A tyrosine on a β-strand is the landmark of this site, which lies on an ArsR family transcriptional regulator from Thermoproteota.

The target sequence is: MASAKKKKRTSEKEEETSNKIESKLRVLYSDKEVVVMTAPNEEELKQILLDLLSEKPMNLKELHSYLSGIASEDKIRKALSDLAEKNMVTMLEDGRYAKLG

The starting minibinder, 92 residues long, is: SYEEALRLAYEFAAMIKKLIPKYTEDTIKELAEDVVKEFEKQGFTLLKFEDNPNPFIDVLIAVRKGNLTVQVTFAYDEKEGMIKVIVVLEFN

A model of the two together, with the target as the first chain:
């Protein structure tokens, strides 16, 4: 066993949220072992972020955990900045983003 | 085009599915390394190889050929007792 790091236990709610994201992406192939999809465009990414934040406020690392392999941290940061400029999200004092409205 | 993306999706899925049975939870990094080798045979260049980038993913790789970037995530699903692989295609 060569792994130096144990995987953190994920909650059932976090797993459900991750599954919801995958179901919203453009899937080209899917079976029990492999899923192939296309990356979200900027508009799709913003909608995904709003959907995630409708569940609860989240910081950048939490958002990226759901989107790792799908959207880079930089793309998420830019999308959040754009949403904030439009007053659709705000950053709380503790660094979490929250959906407005 | 959509037809090209769909053809690539089936091709990549078939390649990956052939490799999965050779590996276990403990050797998932070796699976990822072999998947990189198969992409390299097809002319892709490795951009990223990340071990345990977050709690959901055991390995993340990214490869590129021309205008196509492919990200592949490998994770052991403890609930189902199997390796799961997600492939994301990005055309620039």
């Amino acid at each position: 066993m060569a792994s130096a790091k144990k995987k953190k236990r994920t909650s059932e709610k976090e797993e459900e949220t991750s599954n919801k994201i995958e179901s919203k992406l453009r899937v080209l192939y899917s079976d029990k072992e492999v899923v192939v999809m296309t990356a979200p465009n900027e508009e799709e990414l913003k909608q995904i972020l709003l959907d995630l934040l409708s569940e609860k406020p989240m910081n950048l690392k939490e958002l990226h955990s759901y989107l790792s392999g799908i959207a880079s941290e930089d793309k998420i940061r830019k999308a959040l900045s754009d949403l904030a400029e439009k007053n659709m999200v705000t950053m709380l004092e503790d660094g979490r983003y929250a959906k407005l409205g | 085009s959509y037809e090209e993306a769909l053809r690539l999706a089936y091709e990549f899925a078939a390649m990956i599915k052939k490799l999965i049975p050779k590996y276990t939870e403990d050797t998932i990094k070796e699976l990822a390394e072999d998947v990189v080798k198969e992409f390299e045979k097809q002319g892709f260049t490795l951009l990223k190889f990340e071990d345990n980038p977050n709690p959901f993913i055991d390995v993340l790789i990214a490869v590129r050929k021309g205008n196509l970037t492919v990200q592949v995530t490998f994770a052991y699903d403890e609930k189902e007792g199997m390796i799961k692989v997600i492939v994301v295609l990005e055309f620039n």

Every structure and effect here is computed, and none has been confirmed by experiment.

Binder strand 4 pairs, backbone to backbone, with the target from E33 to A39. Binder helix 1 lies across that tyrosine, Y29, and nearby L28, V34 and V36, while the loop carrying binder F56 reaches target T10, E14 and Y66. Each mutant is made from, and compared with, the best binder so far, which I call the parent sequence.

A9->S changes a helix 1 alanine that rests against target L28 and V36. I'd call it neutral for predicted binding. Serine touches the same residues, probably because it is nearly as small, and the parent sequence keeps alanine.

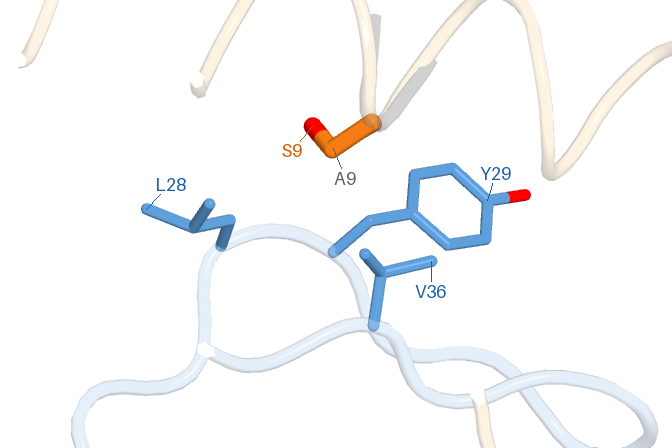
Binder A9->S is shown with the old side chain in gray, the new one in orange, and target L28, Y29 and V36 in blue. Throughout, dashed lines are the polar contacts of just the one model drawn; the discussion ignores those that don't recur across predictions.

D26->E lengthens a binder loop residue that touches target M1. Under this substitution, modelled binding is essentially unaffected. Glutamate finds no steady partner, which suggests that the contact with the target's N-terminus is worth little. Aspartate stays.

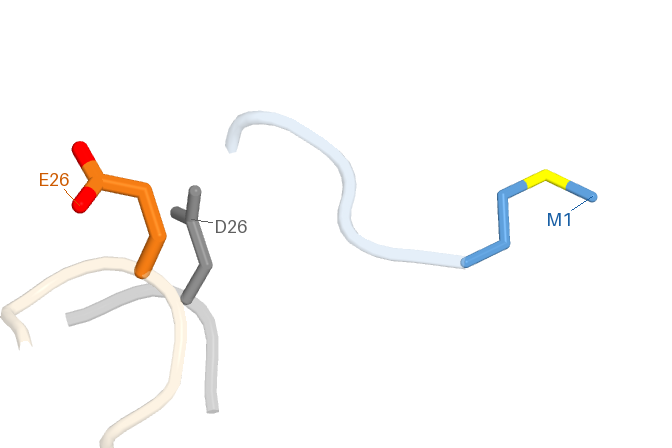
Binder D26->E is shown with target M1.

A13->F puts a ring on helix 1 where alanine meets target Y29. The interface is expected to become neither stronger nor weaker. Phenylalanine reaches target Y29, S30, D31, V34 and V36, but binder Y2, K84 and L89 lose their packing. The gains and losses may cancel, and alanine stays.

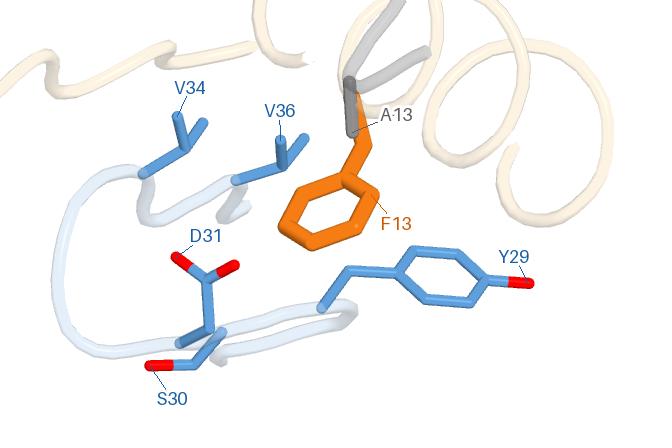
Binder A13->F is shown among target Y29, S30, D31, V34 and V36.

E90->Q removes the charge from a strand 4 residue that touches target A39 and forms a salt bridge with target K75. Carrying it, the binder is predicted to bind worse than the parent sequence. Glutamine still touches A39, so the lost salt bridge is the likely cost. Glutamate is retained.

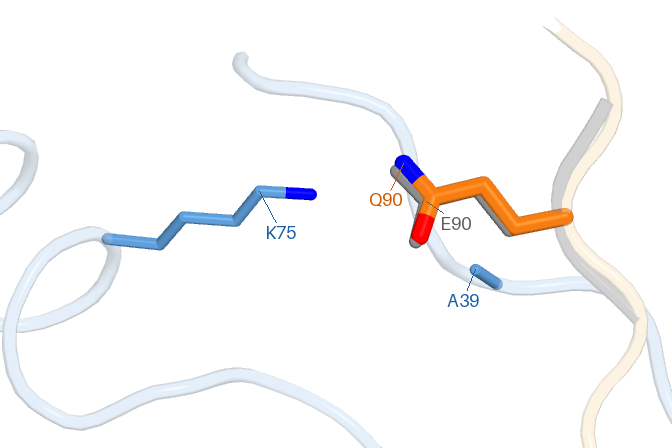
Binder E90->Q is shown beside target A39 and K75.

K84->S shortens a strand 4 lysine that lies against target K32. This mutant is modelled as about as good a binder as the parent sequence. Serine only grazes target E33, while binder F56 picks up target R9 and binder K79 pairs with target E15, perhaps in compensation. It is not carried forward.

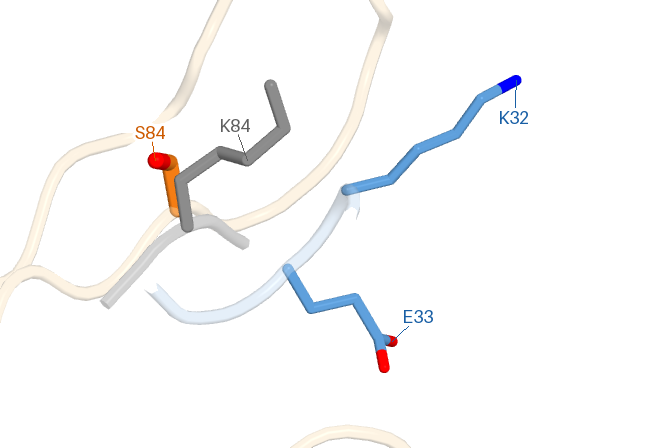
Binder K84->S is shown near target K32 and E33.

V85->Y enlarges a strand 4 residue whose backbone hydrogen-bonds to target E33 and V35. The mutant's predicted grip is looser than before. The backbone bonds survive and the ring adds contact with target E33 and V34, so the contacts don't explain the loss. Compact, β-branched valine may simply fit better, and it stays.

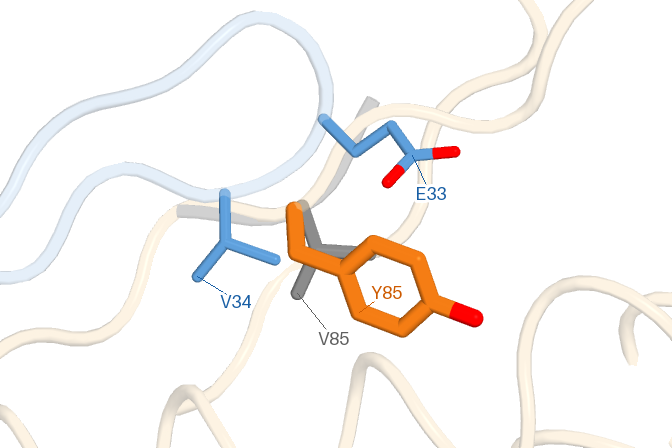
Binder V85->Y is shown with target E33 and V34.

I57->T places a smaller, more polar residue where the binder's loop leans on target S68. On the prediction, I'd call it neutral. Threonine makes no steady contact, while binder N54 now meets target S65, so the isoleucine contact looks dispensable. The parent sequence is unchanged.

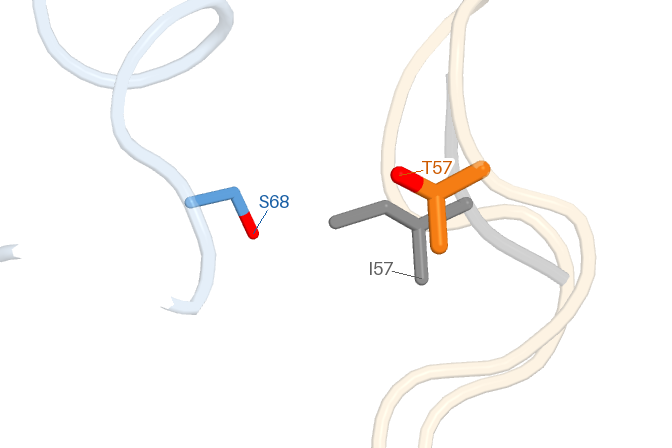
Binder I57->T is shown with target S68.

K17->E reverses the charge of a helix 1 lysine that touches target D31 and V34 and forms salt bridges with D31 and E33. Under this substitution, computed binding is better. Glutamate keeps the V34 contact and hydrogen-bonds to target Y29, although it sits close to those acidic residues. Charge alone would argue the other way, so perhaps reaching Y29 helps, or lysine fits poorly here. E17 enters the parent sequence.

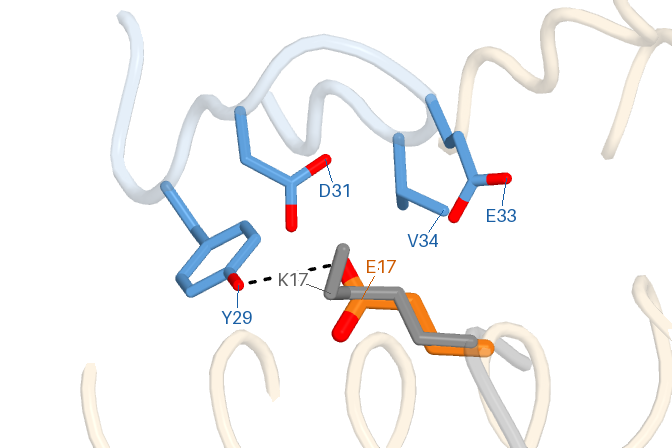
Binder K17->E is shown among target Y29, D31, E33 and V34.

V85->Y is now made on the E17 background, again replacing the valine paired with target E33 and V35. The interface is predicted to become far weaker. Tyrosine makes the same contacts as before, but binder E17 loses its hydrogen bond to target Y29, and binder K84 leaves target K32. I suspect the ring's bulk disturbs its neighbours. Valine stays.

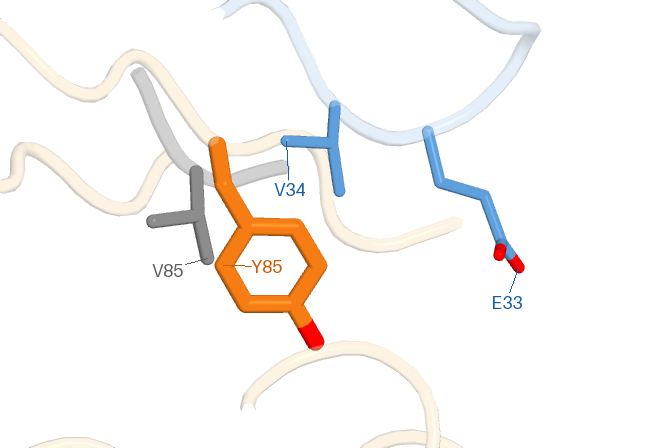
Binder V85->Y, on the E17 background, is shown with target E33 and V34.

E17->M replaces the helix 1 glutamate that bonds to target Y29 and touches V34. With methionine, the binder is expected to bind like the parent sequence. The new side chain lies against target Y29, D31 and V34, and binder D58 gains a salt bridge with target K7. Neither the negative charge nor the hydrogen bond seems essential, then, though E17 is kept.

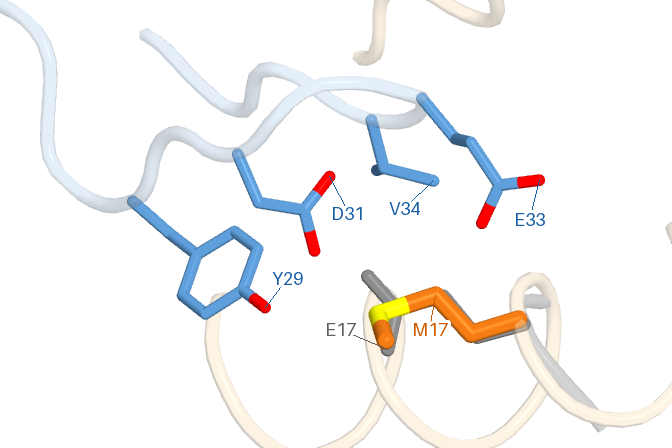
Binder E17->M is shown among target Y29, D31, E33 and V34.

Q71->N shortens a strand 3 amide that rests on target G69. This mutant is a better predicted binder than the parent sequence. Asparagine touches the same glycine, so the contacts offer no explanation, though a shorter side chain may be easier to settle against the target's loop. N71 is carried forward alongside E17.

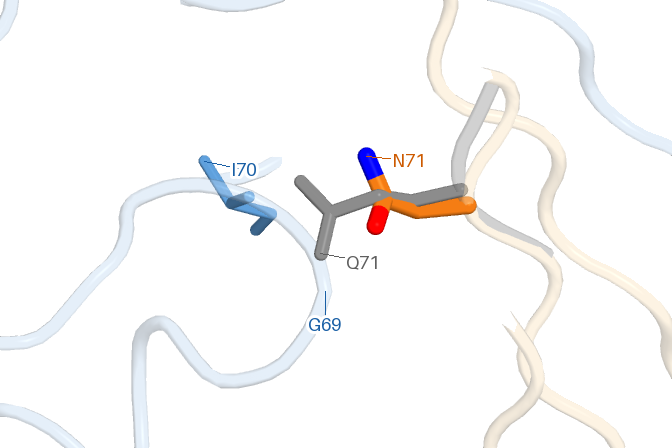
Binder Q71->N is shown beside target G69 and I70.

Y10->L swaps out a helix 1 ring that lies against target Y29. The modelled grip is no tighter or looser than before. Leucine still covers Y29, although binder L6 slips off target L28, so an aromatic ring appears optional. The parent sequence keeps tyrosine.

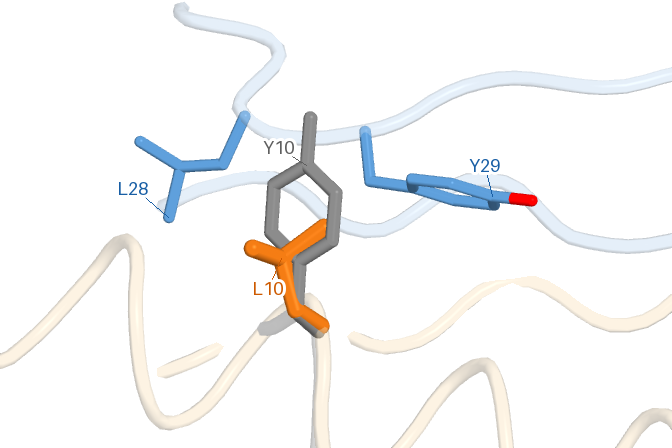
Binder Y10->L is shown with target L28 and Y29.

P55->S replaces a binder loop proline that only brushes target K8 and T10. I'd call this neutral for computed binding. Serine is just as peripheral, which probably explains the indifference, though binder F56 loses contact with target S18. Proline stays.

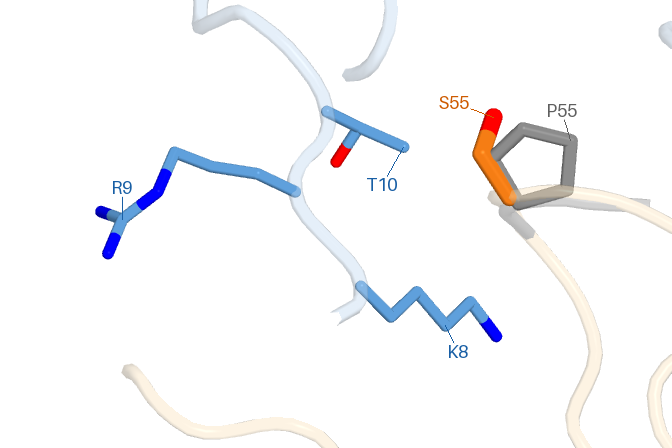
Binder P55->S is shown near target K8, R9 and T10.

L6->F enlarges a helix 1 residue sitting on target L28. Predicted binding is about the same under this substitution. Phenylalanine keeps that contact, and binder A5 takes over from binder Y2 against the same leucine, apparently an even exchange. It is not adopted.

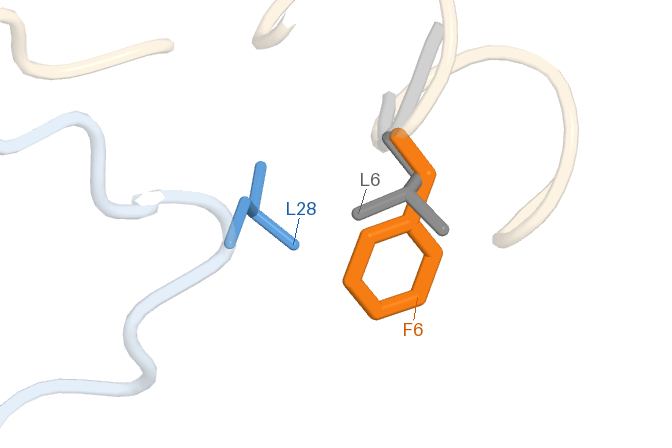
Binder L6->F is shown with target L28.

I86->R brings a long, charged side chain to strand 4, where isoleucine hardly reaches target E22, V35 and M37. The interface is expected to become stronger. Arginine lies along those residues and target I70, forms a salt bridge with E22, and hydrogen-bonds to the backbone of target S68. Its length and charged tip probably span a gap that isoleucine cannot, outweighing the loss of binder E17's bond to target Y29. R86 joins the parent sequence.

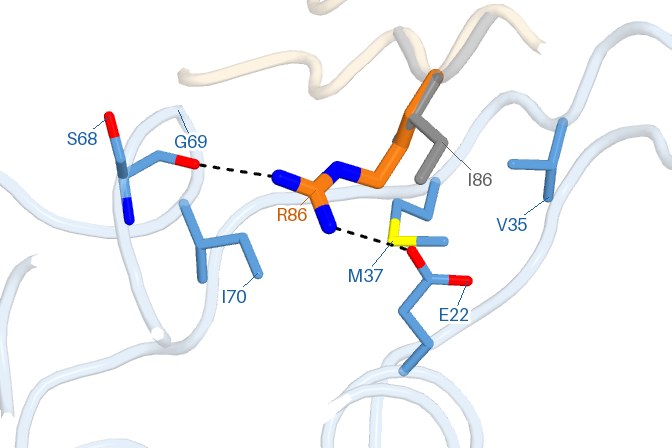
Binder I86->R is shown among target E22, V35, M37, S68, G69 and I70.

V88->Y enlarges a strand 4 valine nestled against target M37, A39 and I70. Carrying it, the binder is predicted to bind like the parent sequence. Tyrosine hydrogen-bonds to target E22 and touches L25, M37, G69 and I70. However, binder R86 loses target S68 and I70, and binder F56 loses target S65. The tyrosine and arginine may compete for space, and valine stays.

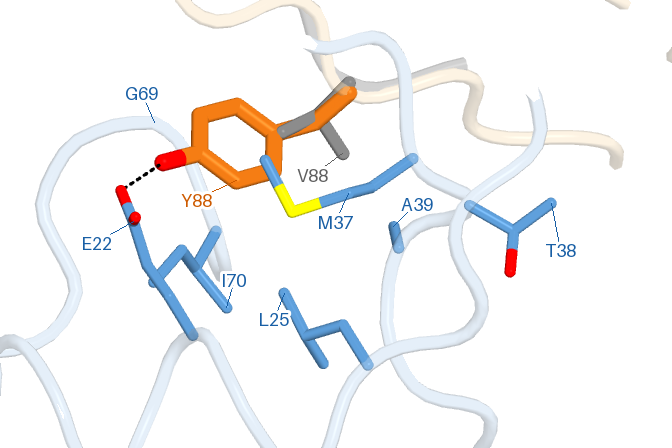
Binder V88->Y is shown among target E22, L25, M37, A39, G69 and I70.

L6->P puts proline in helix 1 in place of the leucine on target L28. The mutant is computed to be about as good a binder as the parent sequence. Proline scarcely reaches L28 and binder Y2 loses it too, suggesting that this end of the helix contributes little. Leucine is retained.

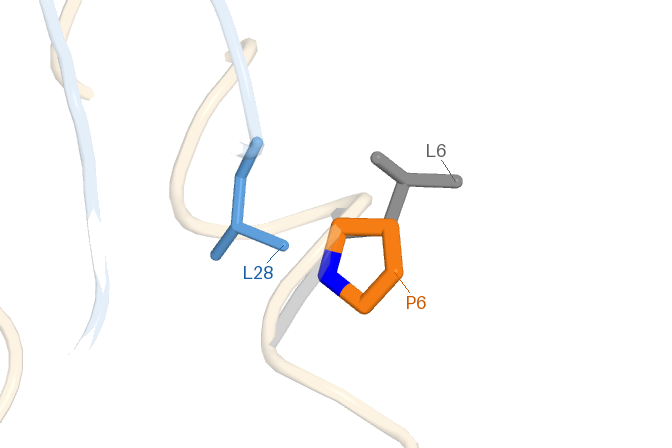
Binder L6->P is shown with target L28.

The best design of the series carries K17->E, Q71->N and I86->R. It is predicted to bind far better than the start, and its interface is modelled with confidence.

Its sequence is: SYEEALRLAYEFAAMIEKLIPKYTEDTIKELAEDVVKEFEKQGFTLLKFEDNPNPFIDVLIAVRKGNLTVNVTFAYDEKEGMIKVRVVLEFN

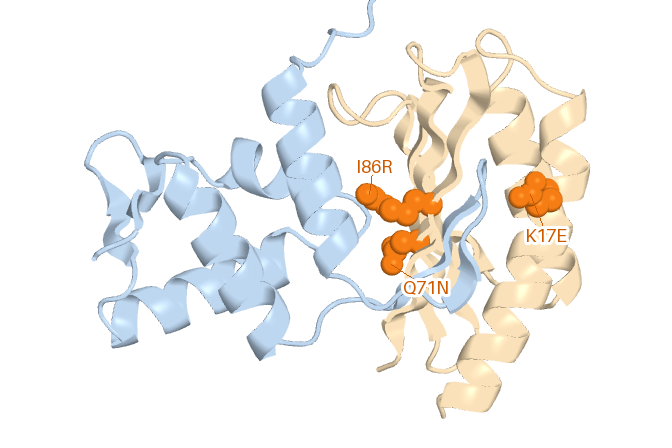
The final complex is shown with the target in pale blue, the binder in pale orange, and the side chains that differ from the start as orange spheres.

For this target, the predictions favor a binder built around strand pairing, with V85, V87 and L89 bonded to the backbone of target E33 to A39. Along that strand they favor complementary charges, with arginine at binder position 86 reaching target E22 and glutamate at 90 meeting target K75. Valine suffices at binder position 88, and asparagine is preferred to glutamine at 71, against target G69.

Binder helix 1 covers target L28, Y29, V34 and V36 with mostly hydrophobic side chains, and tolerates the substitutions tried at 6, 9, 10 and 13. At binder position 17, glutamate and methionine serve about equally. Binder F56 makes broad contact but is never varied, while its loop neighbours 55 and 57 are forgiving. The predictions argue against lysine at binder position 17, despite its salt bridges, against losing the charge at 90, and especially against a bulky tyrosine at 85.